Fitting a nanobody to a charged surface with exposed backbone

A binder that covers charged side chains and exposed peptide groups must replace the water they lose with suitable partners of its own. That was the problem posed by a site on a B3/B4 tRNA-binding domain-containing protein from Desulfovibrio, where acidic and basic helices lay beside loops with few hydrophobic side chains. All structures and binding outcomes described here were predicted by computer, and none was measured in an experiment.

Target sequence: MSVPSFTRPIIRPDADILARVPGLCLGCLVHEVEVEPSRPDCQAYLDDELAPRLVARMEGEPLSQWPNLGPSRASCKACGKDPGRYRISSEALYRRLKQGKGLYAINSVVDANNIASLETGFSLGSYTLANLRGDITFRRGLPGETYEGIGKGGLNLENLPLLADALGPFGSPVSDSTRALVDDQTRICLTVIYGFDGAAPVEEALRTSAAAFARFCRCRPLCDPWCVQG

Starting nanobody: EVQLVESGGGVVQPGGSLRLSCAASGFTFSNSNMYWYRQAAGIERELIATIYGRGKTYYVDSVKGRFTISRDNSENTMYLQMNSLRAEDTGLYYCARPIRYSPDYEYWGQGTLVTVSS

Backbone model:
């Protein structure tokens, strides 16, 4: 597969979400990928280096004080979504590590996404670009909107900050729909970092995330990383 | 379909031992972290032990040194060896595994009852 004519997907926040979250910054990466089964080197890094470091930090500094979690929770609340009831995915990963549960090994790309989320504190979603249709909007979910979240049944999307294409919502900082999940058929992966407190921390997170994908995936970037703001 | 079937519970005196088993099917067992939880009457389930797909283990302080989690990937079975049992170990014991893509939830077995009484 050749990608010399690759065109970046268009992602636009709507006026409603920009008014509620003035610090909005979505960090975007696009990779060509060869999805592999979960890699032993990635699992060893998680189990032997990353998780112990993070658990030690959590013992000394409660998650509520971590800089990238607070703004995400506050922004969901400002949108009208209870962050206590709808936990953002990065917080859920940290809580699993603190409890000694480890992470579920999924595949090379999703595992690298989760490493990046743990390293940065941001919620990240990785999506099969071929399953998306038309331009992407970042907006609050509408009354009555739902999608099937893995293991949760239907997720009530009302007021949730989310990504939507021509077919409807497909991803959020809480949980992603099954429609755009990365699997062994995925060839081009869009990764979005959900940032709510300005561009600078997202620009740092983009570098950290790109390094995680480069280290743990068979992949190559198709374009320079970018940020989506107002 | 994911199935988790616990067995080996029973009545035992304080200081005694029991070995619990969890027979698993419907997923790739060797890749999955596996958990033992327990639930005393009137209390929420609590995680007591984890065994990673790679074999690394984790225990809560109340069972460290007394309980040993293990797995046999060729038989798709997880075990919990419980030694030096105490009255406070009484409860329902559940095996569980994570749900793919959902870090807040697990699949659960039906539970096996352990009663420690004099």
């Amino acid at each position: 597969m050749s990608v010399p004519s690759f065109t970046r997907p268009i992602i636009r926040p709507d006026a409603d979400i920009l008014a509620r979250v003035p610090g909005l910054c979505l960090g975007c990466l696009v990779h060509e990928v060869e999805v592999e089964p979960s890699r032993p080197d990635c699992q060893a890094y998680l189990d032997d280096e990353l998780a112990p470091r993070l658990v030690a930090r959590m013992e000394g500094e409660p998650l509520s004080q971590w800089p990238n979690l607070g703004p995400s929770r506050a922004s969901c609340k400002a949108c009208g979504k209870d962050p206590g009831r709808y936990r953002i995915s990065s917080e859920a990963l940290y809580r699993r590590l603190k409890q000694g549960k480890g992470l579920y090994a999924i595949n090379s790309v999703v595992d690298a996404n989760n490493i990046a989320s743990l390293e940065t504190g941001f919620s990240l979603g990785s999506y099969t670009l071929a399953n998306l249709r038309g331009d992407i909007t970042f907006r609050r979910g509408l009354p009555g909107e739902t999608y099937e979240g893995i293991g949760k049944g239907g997720l009530n999307l009302e007021n949730l900050p989310l990504l939507a294409d021509a077919l409807g919502p497909f991803g959020s900082p809480v949980s992603d729909s099954t429609r755009a999940l990365v699997d062994d058929q995925t060839r081009i992966c869009l990764t979005v970092i959900y940032g709510f407190d300005g561009a600078a921390p997202v620009e740092e997170a983009l570098r950290t995330s790109a390094a995680a994908f480069a280290r743990f995936c068979r992949c190559r970037p198709l374009c320079d990383p970018w940020c989506v703001q107002g | 379909e994911v199935q988790l079937v616990e067995s080996g519970g029973g009545v035992v005196q304080p200081g005694g031992s029991l070995r619990l088993s969890c027979a698993a099917s419907g997923f790739t067992f060797s890749n999955s972290n596996m958990y033992w939880y327990r639930q005393a009457a009137g209390i929420e389930r609590e995680l007591i032990a984890t065994i990673y797909g790679r074999g690394k283990t984790y225990y809560v302080d109340s069972v460290k040194g007394r309980f040993t989690i293990s797995r046999d990937n060729s038989e798709n079975t997880m075990y919990l060896q419980m030694n030096s049992l105490r009255a406070e170990d009484t409860g329902l014991y559940y095996c569980a595994r994570p749900i793919r893509y959902s870090p807040d939830y697990e699949y659960w077995g039906q539970g096996t009852l352990v009663t420690v009484s004099s």

Residues were numbered sequentially along each chain, without an antibody numbering scheme. In the starting model, the nanobody's first two binding loops, CDR1 and CDR2, met a target loop around Lys101, and CDR2 also reached the helix bearing Asp47 and Asp48. CDR3 extended toward target Arg96, Ile106 and Ile150. Each mutant was compared with the parent sequence, meaning the best design up to that point.

The first mutant, Y58R, replaced a CDR2 tyrosine that rested against target Gln99 and Gly100. Predicted binding was essentially unchanged, and the parent sequence was kept. Arginine retained the contact with Gly100 but not Gln99, suggesting that the aromatic ring contributed little here.

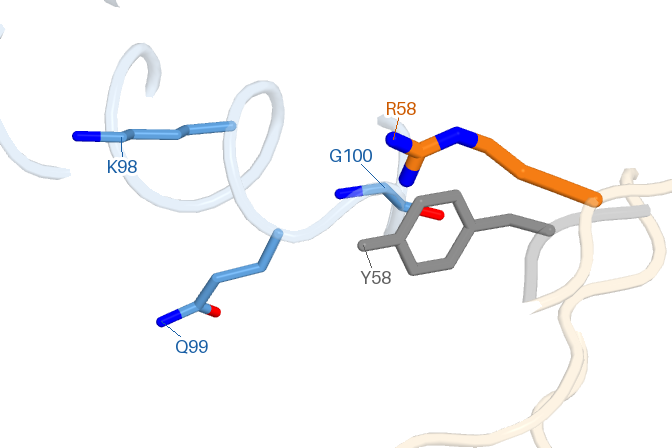
Y58R beside target Lys98, Gln99 and Gly100, with the old side chain in gray, the new one in orange and target residues in blue. The close-ups each come from a single predicted structure, whose polar contacts are dashed; only those that persist from model to model count as bonds in the text.

The next mutant combined Y52L in CDR2 with S102D in CDR3. Tyr52 had lain against target Asp47 and Gly102, while the nanobody's Ser102 only grazed target Ile150 and Gly151. The pair came out ahead in the prediction, and both changes entered the parent sequence. Leu52 kept the Asp47 contact, Asp102 settled against target Gly151 and Lys152, and nanobody Arg100 gained a hydrogen bond to the backbone of target Ile106. A better fit of the smaller leucine, or an acid placed near a lysine, could have been responsible, but this mutant could not separate the two.

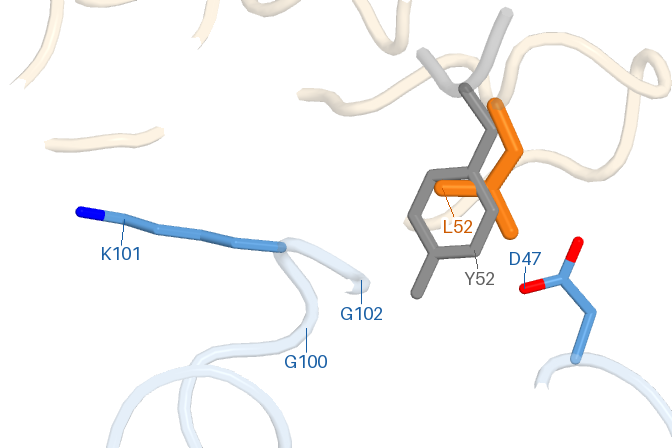
Y52L with target Asp47, Gly100, Lys101 and Gly102.

In CDR3, E106L exchanged a glutamate that formed salt bridges with target Arg96 and Lys101 for leucine. Predicted binding was reduced, so the glutamate stayed. Leucine found no lasting contact. Nanobody Tyr37 also lost its hydrogen bond to Lys101, and nanobody Asp104 its salt bridges to target Arg87 and Lys152. The carboxylate probably both offset the target's positive charge and steadied nearby polar contacts.

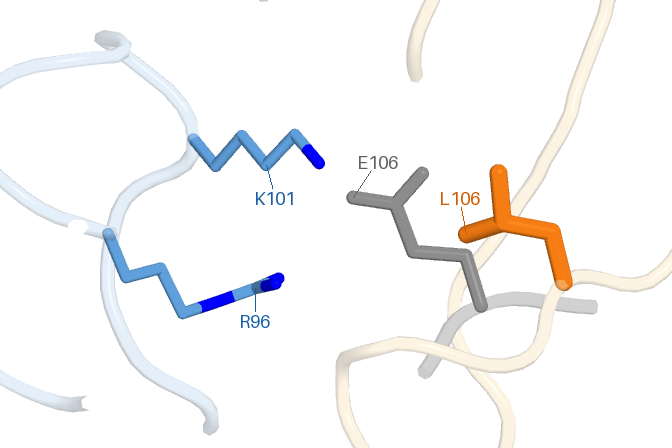
E106L with target Arg96 and Lys101.

Asn33 in CDR1 hydrogen-bonded to the backbone of target Lys101 and Leu103, and N33R put a long, charged side chain in its place. This mutant fell far behind in the prediction and was set aside. The nanobody could no longer be placed reliably on the target, leaving no new contacts to interpret. Arginine was plausibly too large for a position so close to the target's main chain.

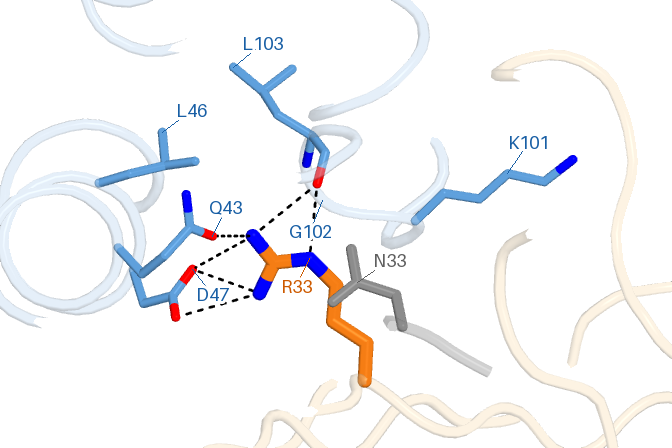
N33R with target residues including Asp47, Lys101 and Leu103.

N33W replaced the same backbone-binding amide with tryptophan. The change was expected to hurt severely, and Asn33 was retained. Again no dependable binding geometry emerged. The rigid indole probably crowded the target loop without reproducing the hydrogen bonds of asparagine.

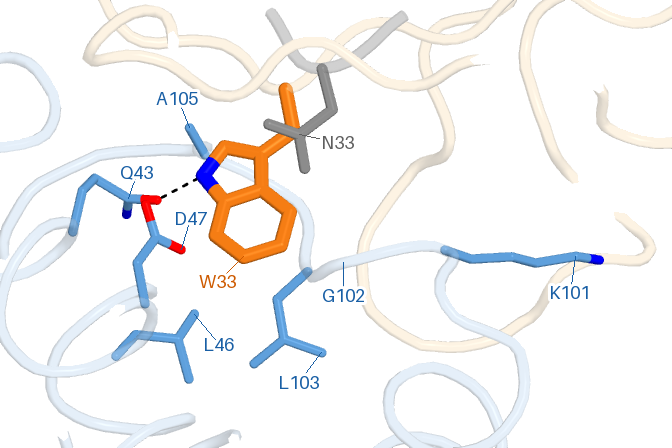
N33W with target residues including Leu46, Lys101, Leu103 and Ala105.

Nearby in CDR1, Y35L altered a tyrosine that lay against target Lys101 and hydrogen-bonded to its backbone and to target Arg96. The mutant came out behind in the prediction and was dropped. Its position on the target was too uncertain to describe. Leucine offers hydrophobic surface but no hydroxyl, so the loss of hydrogen bonding was a likely cause.

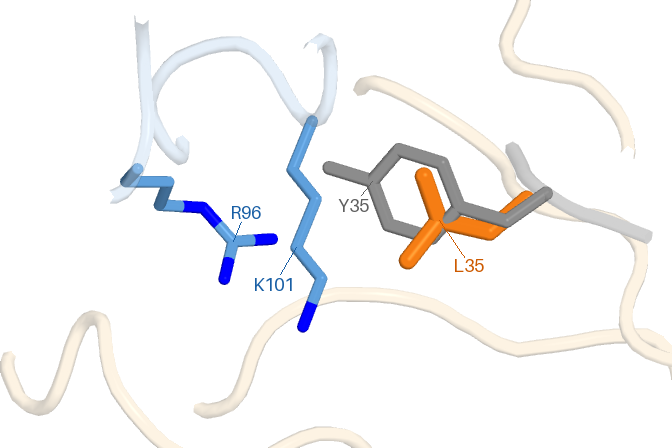
Y35L with target Arg96 and Lys101.

Y58N returned to the CDR2 tyrosine, which in the current parent sequence only brushed target Asp47 and Gly100. Predicted binding was improved, and the change was carried forward. Asn58 formed a hydrogen bond to the Gly100 backbone, although nanobody Tyr105 lost contact with target Lys152. A short polar side chain seemed to suit this edge of the target loop better than the larger tyrosine or arginine.

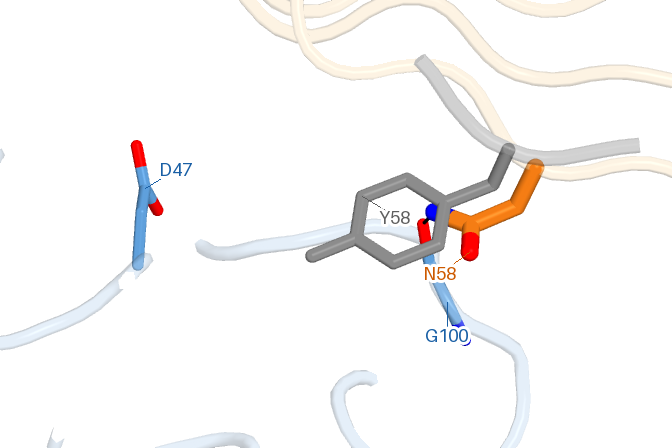
Y58N with target Asp47 and Gly100.

I99D put an acid in place of a CDR3 isoleucine that had no consistent contact with the target. This change was expected to help, and it joined the parent sequence. Asp99 itself only skimmed target Tyr104. Elsewhere, nanobody Leu52 gained contact with target Lys101, and Asn58 traded its hydrogen bond to target Gly100 for simple packing, so that bond was apparently dispensable. These contacts did not clearly explain the gain.

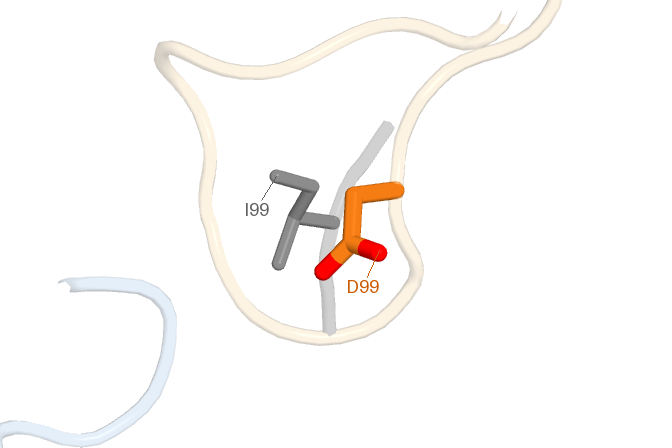
I99D, with no target residue near enough to be shown.

R97P introduced proline at the base of CDR3, where arginine made only glancing contact with target Tyr104. Predicted binding was greatly reduced, and Arg97 was kept. No trustworthy model of the complex resulted. Because proline restricts the main chain and removes its amide hydrogen, the cause may have been a distortion of the nanobody's own loop.

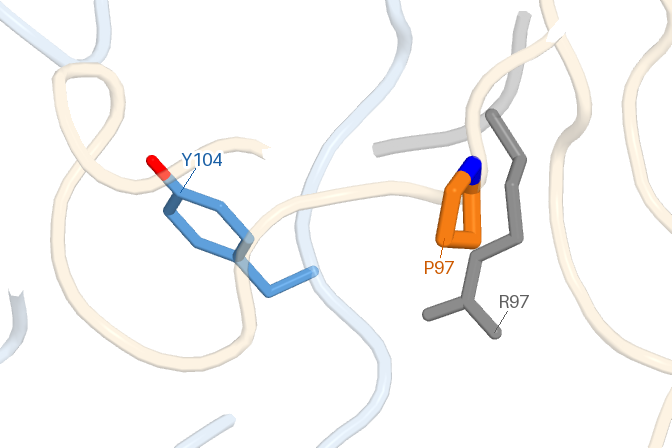
R97P with target Tyr104.

E106R reversed the charge of nanobody Glu106, which at this stage formed a salt bridge with target Lys101. The prediction put this mutant far behind, and it was discarded. Arginine found no stable partner, and the nanobody shifted on the target. Its Tyr37 and Leu52 let go of Lys101 and its Thr50 lost packing against target Gly100, while Tyr101 and Tyr105 picked up target Leu181 and Lys101, respectively. Together with E106L, this suggested that an acid was favored here and that a positive charge was repelled.

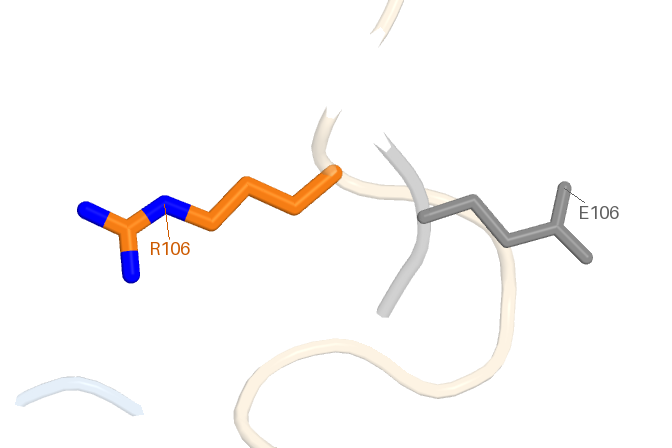
E106R, with the previous nanobody overlaid on the new pose and no target residue near enough to be shown.

Y101W enlarged a CDR3 aromatic residue that sat against target Ile106 and Ile150. The prediction left the mutant about level with the parent sequence, which kept its tyrosine. Tryptophan held both contacts and also reached target Leu181. This hydrophobic patch appeared to accept either ring without rewarding the extra surface.

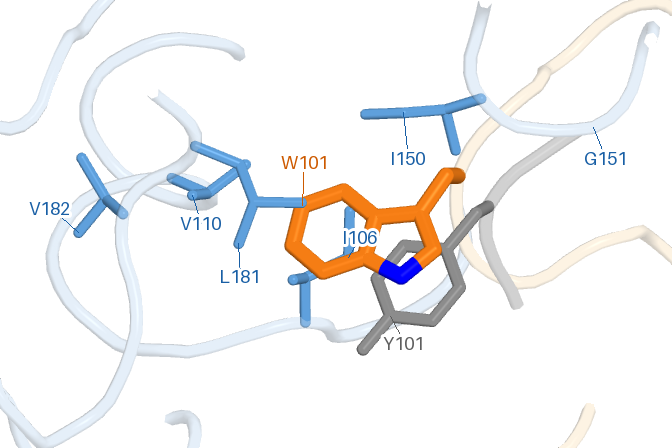
Y101W with target residues including Ile106, Ile150 and Leu181.

N33V placed a compact, nonpolar side chain where Asn33 hydrogen-bonded to the backbone of target Lys101. Predicted binding dropped sharply, and the change was not adopted. Valine made only faint contact with target residues Lys101 to Tyr104. Nanobody Asn31 and Ser32 gained contact with Tyr104, but Thr50, Leu52 and Asn58 lost packing against target Gly100 or Lys101. Since valine is close to asparagine in size, bulk alone could not explain all three replacements, and the missing amide was the likelier common cause.

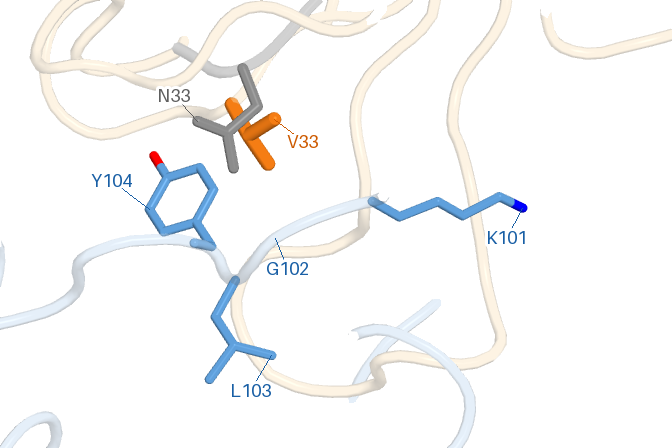
N33V with target Lys101, Gly102, Leu103 and Tyr104.

Another mutant paired G53P in CDR2 with D99A in CDR3. Gly53 had no persistent target contact, and Asp99 lay at the fringe of target Tyr104. Together the changes were expected to hurt, and neither was kept. Pro53 and Ala99 touched the target as little as their predecessors. Nanobody Lys56 gained packing against target Asp47, but Leu52 parted from target Lys101 and Asp104 lost its salt bridge to target Arg87. A stiffened CDR2, the missing acid or both might have been responsible.

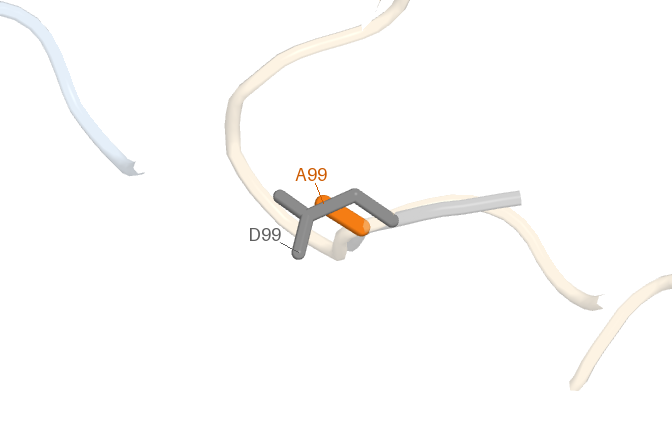
D99A, with no target residue near enough to be shown.

D102S restored the original serine where nanobody Asp102 lay against target Gly151 and Lys152. Predicted binding was about the same, so the aspartate remained. Serine contacted target Ile150 instead, and the salt bridge from nanobody Asp104 to target Arg87 disappeared at no evident cost. This pointed to Y52L as the likelier source of the earlier joint gain, although the surrounding sequence had since changed.

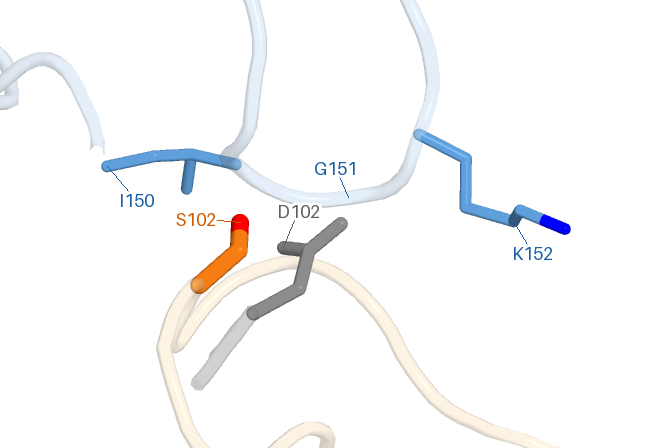
D102S with target Ile150, Gly151 and Lys152.

T50L replaced a CDR2 threonine that nestled against target Gly100 and Lys101 and hydrogen-bonded to the Gly100 backbone. The mutant came out far behind in the prediction, and Thr50 was retained. Leucine still touched Gly100 but could not supply the hydrogen bond. Nanobody Leu52 and Asn58 lost their contacts with the same loop, while Pro103 gained one with target Leu93. The larger side chain probably wedged CDR2 away from a backbone that the small hydroxyl had satisfied.

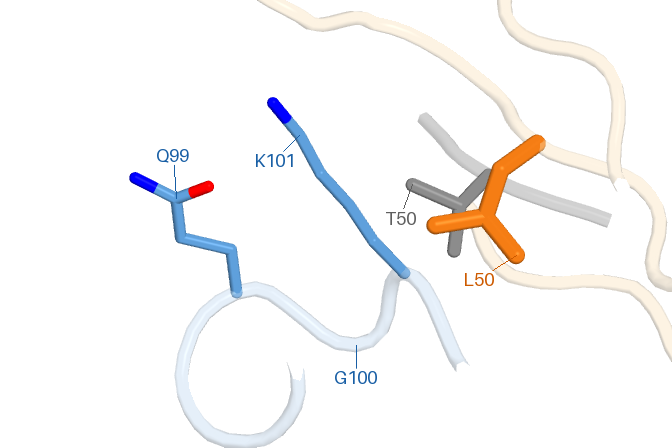
T50L with target Gln99, Gly100 and Lys101.

R54F exchanged a CDR2 arginine that lay along target Gln43 and Ala44 and formed salt bridges with Asp47 and Asp48. A large reduction in predicted binding followed, and the arginine stayed. Of those partners, phenylalanine kept only Ala44. Nanobody Thr50 and Leu52 also lost packing around target Lys101, with Leu52 meeting Gly102 instead. Charge pairing with the acidic helix seemed to hold the neighboring part of CDR2 in place.

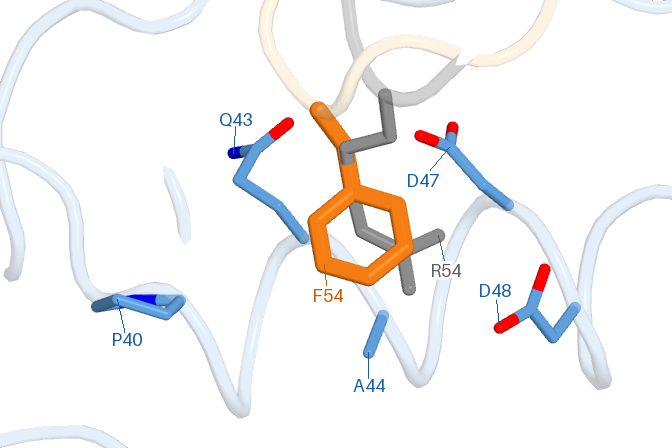
R54F with target Pro40, Gln43, Ala44, Asp47 and Asp48.

The best design overall carried Y52L, Y58N, I99D and S102D. Its predicted binding was far better than that of the starting nanobody, although the interface was modelled with only moderate confidence.

Final nanobody: EVQLVESGGGVVQPGGSLRLSCAASGFTFSNSNMYWYRQAAGIERELIATILGRGKTNYVDSVKGRFTISRDNSENTMYLQMNSLRAEDTGLYYCARPDRYDPDYEYWGQGTLVTVSS

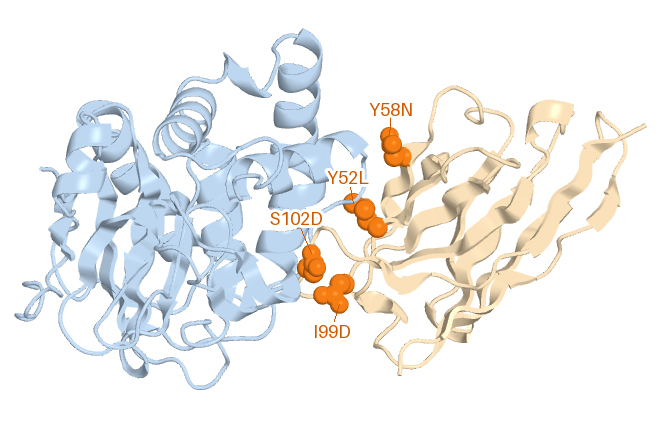
The final complex, with the target in pale blue, the nanobody in pale orange and side chains that differ from the start as orange spheres.

The predictions favored a binder that met the exposed backbone around target Gly100 and Lys101 with hydrogen-bonding side chains: an amide at nanobody position 33, a tyrosine at 35 and a small hydroxyl at 50. They also favored complementary charges, with nanobody Arg54 facing target Asp47 and Asp48, and Glu106 facing target Lys101. Around this core, they preferred asparagine at nanobody position 58, aspartate at 99 and probably leucine at 52. Tyrosine or tryptophan served at 101 against the hydrophobic patch, and serine or aspartate at 102. They disfavored bulky or nonpolar replacements for the core backbone-binding residues, removal of either key charge, a positive charge at 106, and proline at 97 and possibly at 53.